# Binding the C-terminal domain of an archaeal sugar dehydrogenase

A tyrosine sits on a strand at the centre of this site, among leucine and isoleucine side chains and bordered by loops bearing lysine and arginine. The target is an archaeal UDP-glucose/GDP-mannose dehydrogenase C-terminal domain-containing protein, possibly just one domain of it.

Target sequence: MLYRAGVPSGSAKVLLLGWSYKAEVGDPRETPAEPLTAALLAKEIEVYAYDPHLNPSQFPDQVTVVEDITTASGFDLAILVTAHDNCVNIDWNGLGKRMRKPILYDGRRVLDLDSISDMGWQVYAVGRPQ

Starting minibinder, 69 residues in three helices and their loops: MPPSLEIFERFVREALGAPFSPEELRALARAFERIPVYDEEDGYGFSPEEKREIRAYYEELFREIEEAR

Here is the predicted structure of the unmutated complex.
């Protein structure tokens, strides 16, 4: 499909919930978030990440760190990468109202997607045909 | 009935808005597949049956991407 209008299309903004390779561990080595970020950045998609177990300096420079999830806004997709308690227990109703598009991909199959969907989220889970 | 590729492409279109080539879809699909797979080596989170289900889903998706090229 040709790019129309002659201006850059608005880029998607993706929120990664978790960055560490394992829940409740503050270690970004070998995280699956890295190849995911690379694939998104290759399409000029903006990547934001929230991981309360990491310091901002532990994220790649190309990733925008979200330090306060309760005020973060304007995303088109949230992806659960690491099942930290702080990520699983997010106020999904509040976050959903701050999303530009409340679309959630549960990469860990740990979320109560029926409940989250009742709050207005469009939900997906890893390896599950929908 | 819907093929795995059709579902994945709809998700990508709705969430990300940009067209992805087959090669770009493959890279993205591999990245999503990797989110749970490292746990198999650590025994973290998923049963062997769940890991096989996730792998089978993505293997079919990759096959469909290749066939669509």
């Amino acid at each position: 499909m040709l790019y129309r209008a002659g201006v850059p299309s608005g880029s998607a903004k993706v929120l990664l919930l978790g960055w560490s390779y394992k829940a409740e561990v503050g270690d970004p080595r070998e995280t699956p978030a890295e190849p995911l970020t690379a694939a998104l950045l290759a399409k000029e998609i903006e990547v934001y990440a929230y991981d309360p177990h990491l310091n901002p300096s532990q994220f790649p420079d190309q990733v925008t760190v979200v330090e306060d999830i309760t005020t973060a806004s304007g995303f088109d997709l949230a992806i659960l990468v690491t099942a930290h308690d702080n990520c699983v227990n997010i106020d999904w109703n509040g976050l959903g109202k701050r999303m530009r598009k409340p679309i959630l991909y549960d990469g860990r199959r740990v979320l109560d997607l029926d409940s989250i969907s009742d709050m207005g989220w469009q939900v997906y889970a890893v390896g599950r045909p929908q | 009935m819907p093929p795995s590729l059709e579902i994945f492409e709809r998700f990508v279109r709705e969430a990300l808005g940009a067209p992805f080539s087959p090669e770009e879809l493959r890279a993205l699909a591999r990245a999503f597949e990797r989110i749970p797979v490292y746990d198999e080596e650590d025994g973290y989170g998923f049963s062997p049956e769940e890991k096989r289900e996730i792998r089978a889903y993505y293997e079919e998706l990759f096959r469909e991407i290749e066939e669509a090229r």

All structures and changes in binding described here are computed predictions, not measurements. Each candidate is made from the template, the best design so far, and compared with it.

## The second helix and its neighbours

What does Phe20Trp + Ile35Val + Pro36Ala do to the starting binder?

Prediction: It outperforms the start in silico and becomes the template. Loop residue Trp20 still lies against target Lys43 and Ile45. In helix 2, Val35 keeps target Val81, Gly107 and Arg108, and Ala36 keeps target Val126. Elsewhere, binder Phe11 gains target Ile103, and binder Leu16 trades target Leu40 for Leu77. The benefit may come from a subtle reseating, with no single edit isolated.

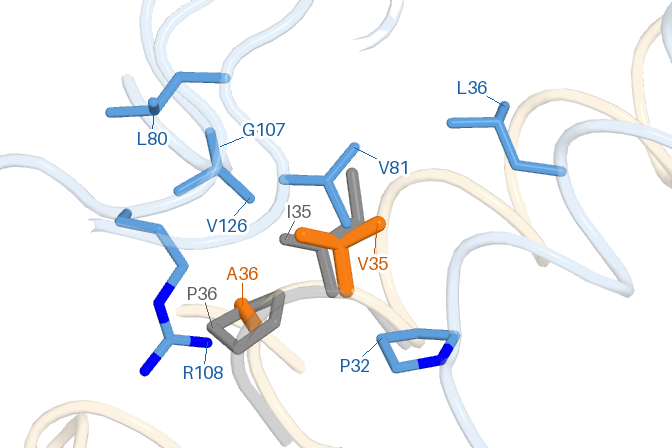
Ile35Val + Pro36Ala near target Val81, Arg108 and Val126, with old side chains gray, new ones orange and target residues blue. Only one of the repeated predictions is pictured each time, with dashes for its possible hydrogen bonds; only those that persist from model to model count as bonds in the text.

How does Phe32Tyr + Val35Ser + Tyr44Val compare?

Prediction: It roughly matches the template in silico and is not kept. Like phenylalanine, Tyr32 covers target Leu36, Ile79 and the central Tyr105. Ser35 leaves target Val81 but hydrogen-bonds to the backbone of target Pro32, while loop residue Val44 loses a bond to target Ala23. Gains and losses may cancel.

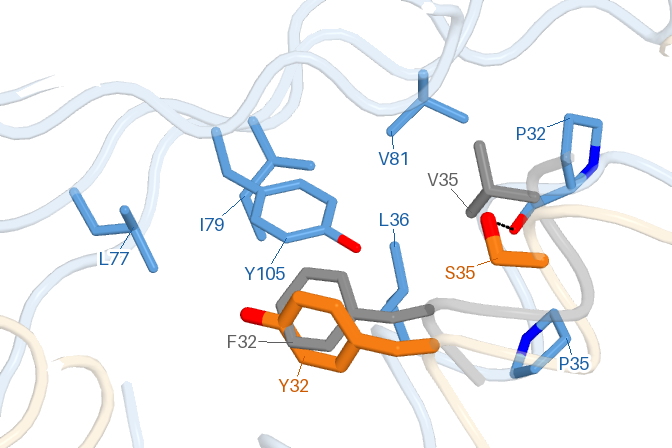
Val35Ser + Phe32Tyr with target Pro32, Leu36 and Tyr105.

## The strand surface and its borders

What follows from Phe11Ser + Ala15Glu + Pro19Phe + Phe32Met?

Prediction: The candidate underperforms heavily in silico. In helix 1, Ser11 gives up target Leu77, Ile103 and Tyr105, and Glu15 brings charge beside target Ile103. Met32 retains only target Tyr105, while Phe19 preserves its backbone bond. Uncovering the hydrophobic strands is the likely cost.

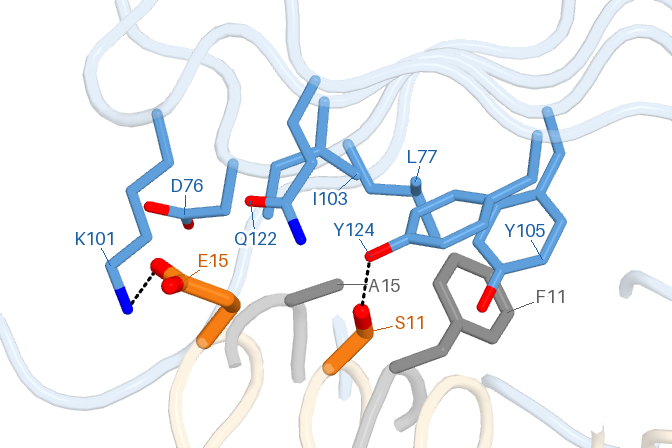
Ala15Glu + Phe11Ser beside target Leu77, Ile103 and Tyr124.

Where does Glu14Gln + Phe32Tyr + Ala36Leu land?

Prediction: In silico, it underperforms by a wide margin. Gln14 keeps its hydrogen bonds and adds target Tyr124, and Tyr32 keeps its partners. However, Leu36 of the binder leaves target Val126, and its neighbour Val35 loses target Val81, suggesting that leucine fits poorly here.

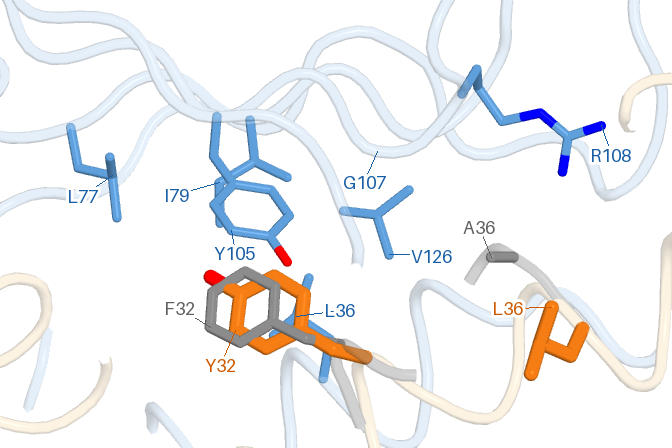
Phe32Tyr + Ala36Leu with target Ile79, Tyr105 and Val126.

How does Ile7Pro + Phe32Tyr + Phe46Asp fare?

Prediction: It greatly underperforms in silico. The loop's Phe46 rests on target Arg108, Arg109 and Val126, whereas aspartate holds none of them despite its complementary charge. Position 7 only grazes the target, but proline may distort helix 1. Tyr32 again keeps its contacts.

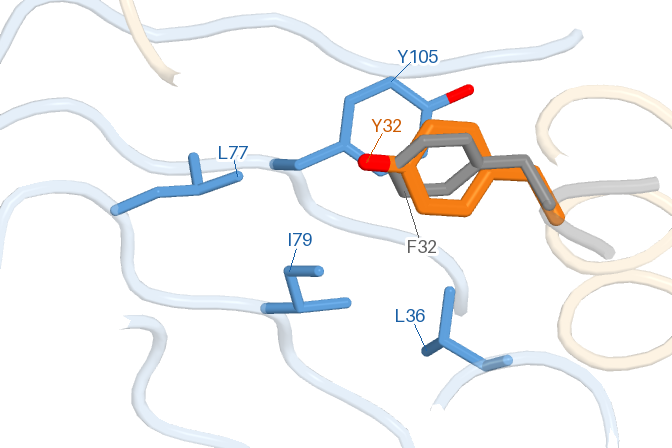
Phe32Tyr among target Leu36, Leu77, Ile79 and Tyr105.

What is the effect of Ile7Thr + Ala15Leu + Glu24Leu + Tyr38Asp?

Prediction: This set underperforms severely in silico. Leu15 reaches target Val14 but loses the backbone bond to target Lys101. Leu24 cannot form helix 2's salt bridge to target Lys43, and Asp38 abandons target Tyr21 and Pro32. Thr7 stays marginal. Any of the lost anchors could matter.

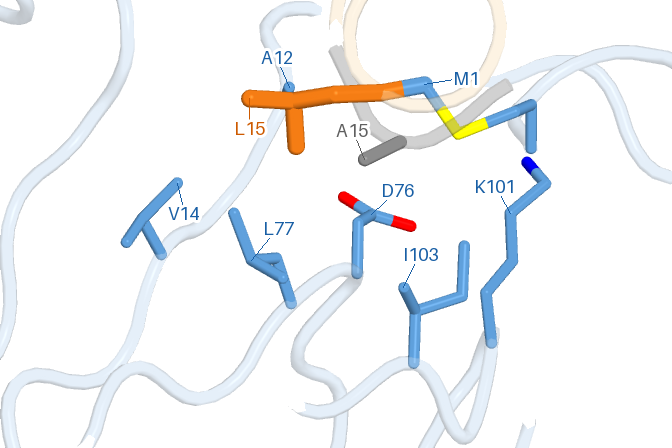
Ala15Leu near target Val14, Leu77 and Lys101.

## The long loop and flanking helices

What happens with Ala31Tyr + Glu41His + Tyr57Glu?

Prediction: It underperforms sharply in silico. Tyr31 spreads across target Pro35, Leu36 and Ala39, while binder Phe32 loses that leucine, perhaps through crowding. His41 touches target Tyr21 and Lys22 without the former salt bridge. In helix 3, Glu57 adds a bond to the backbone of target Arg128. New contacts alone do not ensure better predicted binding.

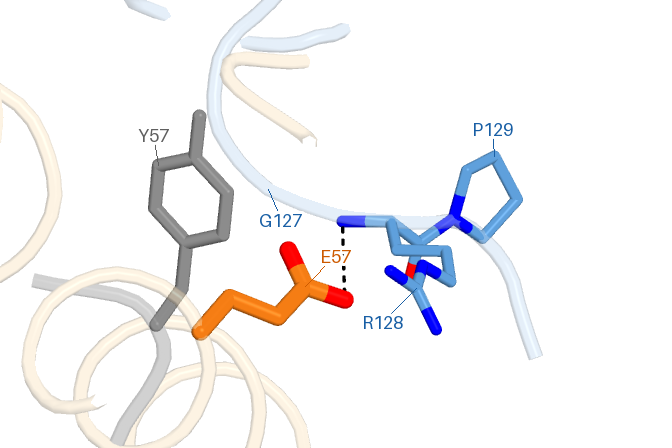
Tyr57Glu beside target Gly127, Arg128 and Pro129.

How does Pro19Leu + Phe32Val + Phe46Tyr + Ile54Val perform?

Prediction: By a large margin, it underperforms in silico. Val32 seems too short to reach target Leu36 and Ile79. Tyr46 keeps the arginines but loses target Val126, which Val54 now touches in place of target Arg109. Leu19 retains its backbone bond. Thinner central packing is a plausible cause.

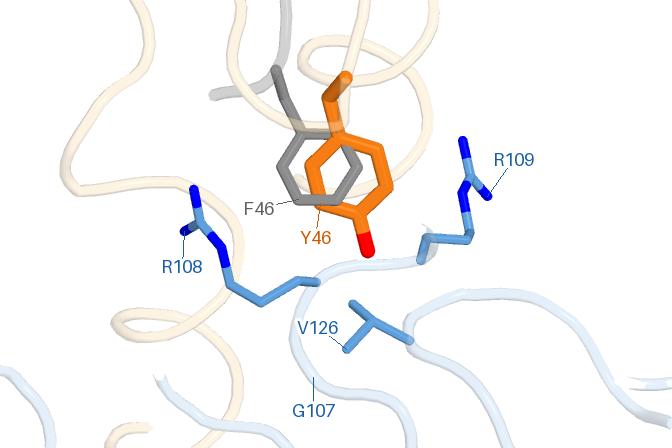
Phe46Tyr with target Arg108, Arg109 and Val126.

What comes of Phe11Val + Val35Phe + Glu41Lys + Tyr58Leu?

Prediction: The combination strongly underperforms in silico. Val11 retains only target Tyr124, Lys41 loses the salt bridge to the like-charged target Lys22, and Leu58 gives up both target Val126 and the hydrogen bond to target Tyr105. Phe35 adds target Pro32, apparently without compensating.

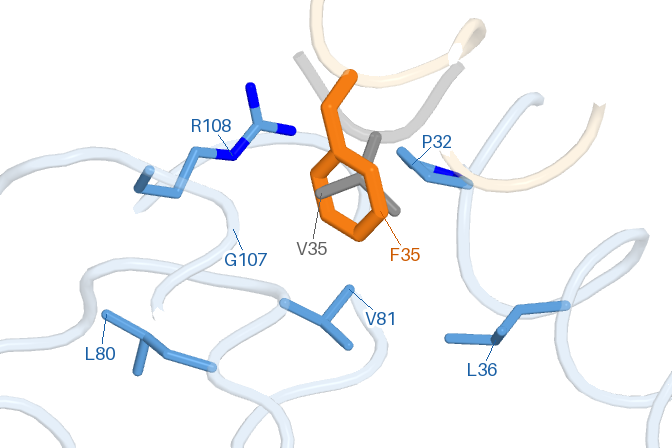
Val35Phe among target Pro32, Val81, Gly107 and Arg108.

Where does Pro3Glu + Phe32Leu + Glu40Asp + Glu41His stand?

Prediction: It outperforms the template in silico, and all its edits carry forward. Leu32 keeps target Leu36 and Tyr105 while releasing Ile79. His41 lies against target Tyr21 and hydrogen-bonds to target Glu30, as binder Asp42 takes over the salt bridge to target Lys22. Glu3 makes no lasting contact, and Asp40 only brushes target Tyr21. The richer loop network may explain the gain.

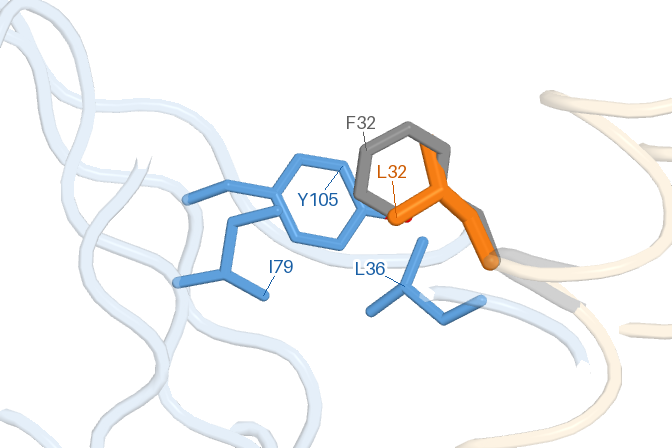
Phe32Leu with target Leu36, Ile79 and Tyr105.

What does Arg34His + Ala36Pro + Tyr38Phe bring?

Prediction: It underperforms the new template in silico. Lacking a hydroxyl, Phe38 loses the bond to target Tyr21's backbone and shifts onto target Glu30, whose bond to binder His41 disappears. His34 moves from target Pro35 to Pro32, and binder Pro36 keeps target Val126. The disturbed loop seems the likeliest cause.

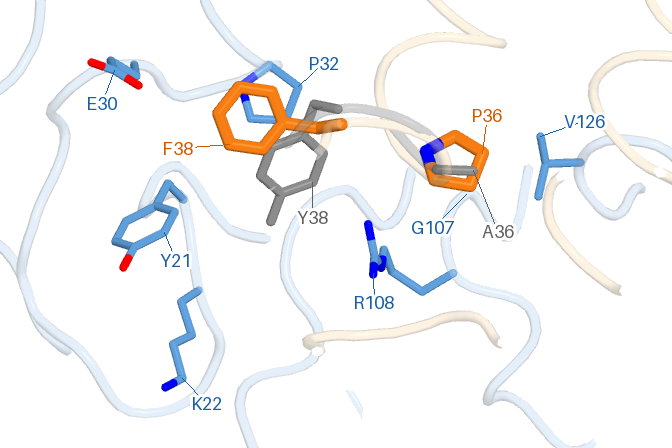
Tyr38Phe + Ala36Pro near target Tyr21, Glu30 and Val126.

## The edge around target Lys43

How does Leu16Gly + Glu24Asn + Leu32Ile turn out?

Prediction: In silico, it underperforms greatly. Gly16 has no side chain to cover target Ile45 and Leu77, and binder Ala15 loses its hydrophobic contacts too. Asn24 drops the salt bridge to target Lys43, and Ile32 loses target Leu36. Helix 1 probably sits less snugly.

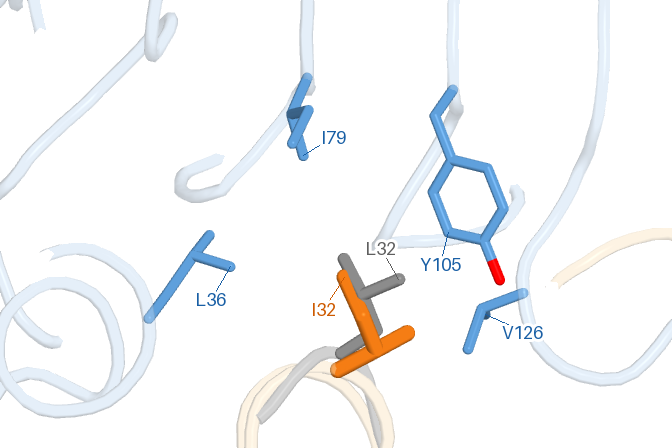
Leu32Ile beside target Leu36, Ile79 and Tyr105.

What results from Trp20Leu + Leu32Phe + His41Glu?

Prediction: This candidate underperforms in silico. Leu20 keeps target Lys43 but no longer spans to Ile45. Phe32 regains target Ile79, while Glu41 exchanges the bond to target Glu30 for a backbone bond to target Tyr21. The reversions cannot be separated from the loss of tryptophan.

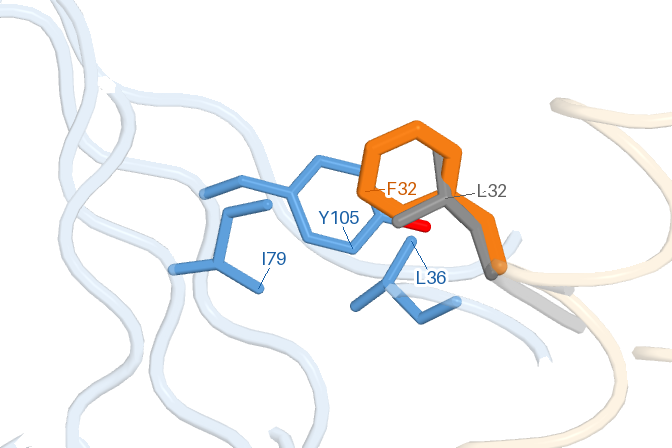
Leu32Phe with target Leu36, Ile79 and Tyr105.

## The target's charged loops

How does Leu28Ala + Asp42Met + Glu53Gln + Ile54Val compare?

Prediction: It underperforms steeply in silico. Met42 still touches target Lys22 and Gln53 skims target Arg109, but neither can form the previous salt bridge, which probably contributes. Val54 shifts from target Arg109 to Val126. Position 28 is marginal at the interface, though alanine might loosen the binder's core.

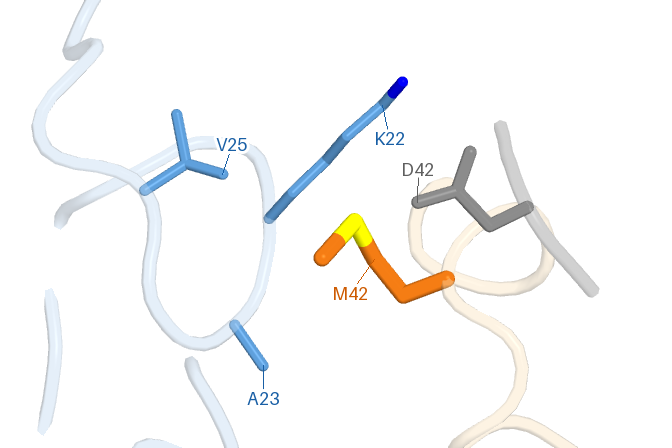
Asp42Met near target Lys22 and Ala23, with the old binder laid onto the new pose.

What follows from Ala29Val + Tyr38Ala + His41Gly + Tyr57Phe?

Prediction: The design underperforms heavily in silico. Ala38 and Gly41 surrender the contacts with target Tyr21 and Glu30, and glycine may also slacken the loop. Phe57 loses target Pro129, while position 29 stays off the interface.

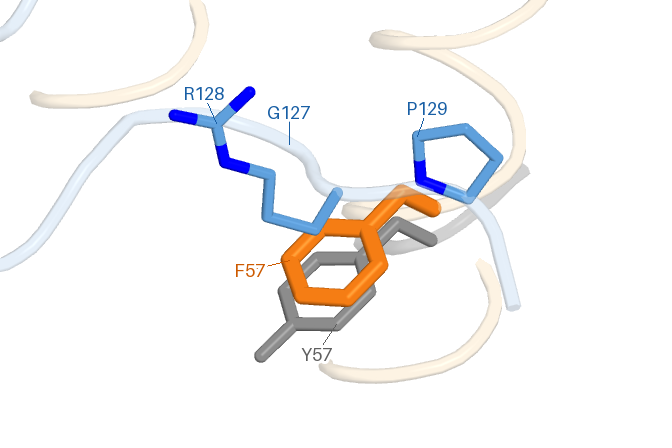
Tyr57Phe beside target Gly127, Arg128 and Pro129.

How does Leu28Ile + Asp40Tyr + Ile54Ser + Tyr57Ile fare?

Prediction: It underperforms in silico. Ser54 replaces packing against target Arg109 with a hydrogen bond, and Ile57 trades target Arg128 and Pro129 for Val126. Ile28 stays marginal. Tyr40 finds no partner, and binder Tyr38 and His41 lose their hydrogen bonds, suggesting a shifted loop.

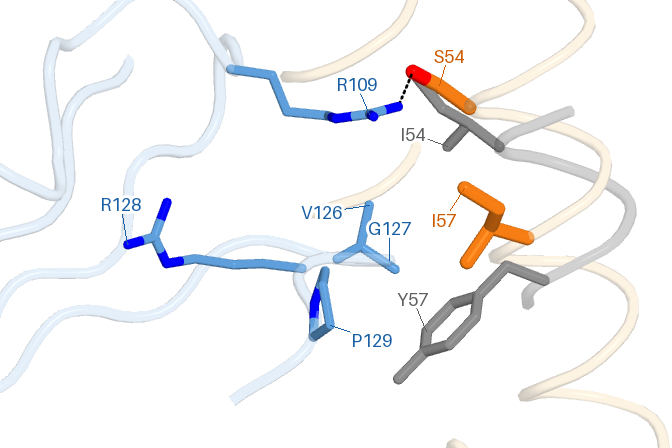
Tyr57Ile + Ile54Ser with target Arg109, Val126 and Pro129.

## The whole interface

The overall best design carries Pro3Glu + Phe20Trp + Phe32Leu + Ile35Val + Pro36Ala + Glu40Asp + Glu41His. It outperforms the start in silico, and its interface is confidently predicted.

Final sequence: MPESLEIFERFVREALGAPWSPEELRALARALERVAVYDDHDGYGFSPEEKREIRAYYEELFREIEEAR

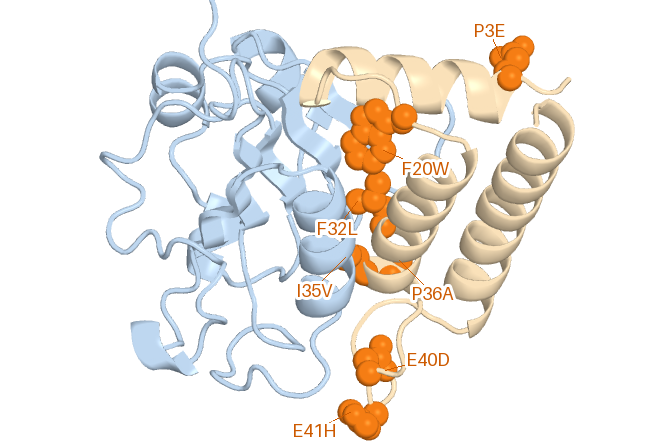
The final complex, with the target pale blue, the binder pale orange and side chains that differ from the start as orange spheres.

Because the edits come in groups, preferences at single positions are inferences. Over the target's strands and adjacent helix, the predictions favor hydrophobic cover from binder Phe11, Leu16, Trp20 and Leu32, with compact Ala15, Ala31, Val35 and Ala36, and with Tyr58 bonding to target Tyr105.

Around the rim, they favor binder Tyr38 and His41 for rings that also hydrogen-bond, Phe46 and Tyr57 against the arginine-bearing loops, and acidic residues at 24, 42 and 53 facing target Lys43, Lys22 and Arg109, respectively. They disfavor shrinking the aromatic anchors, enlarging the small positions, placing valine or isoleucine at 32, and removing those salt bridges.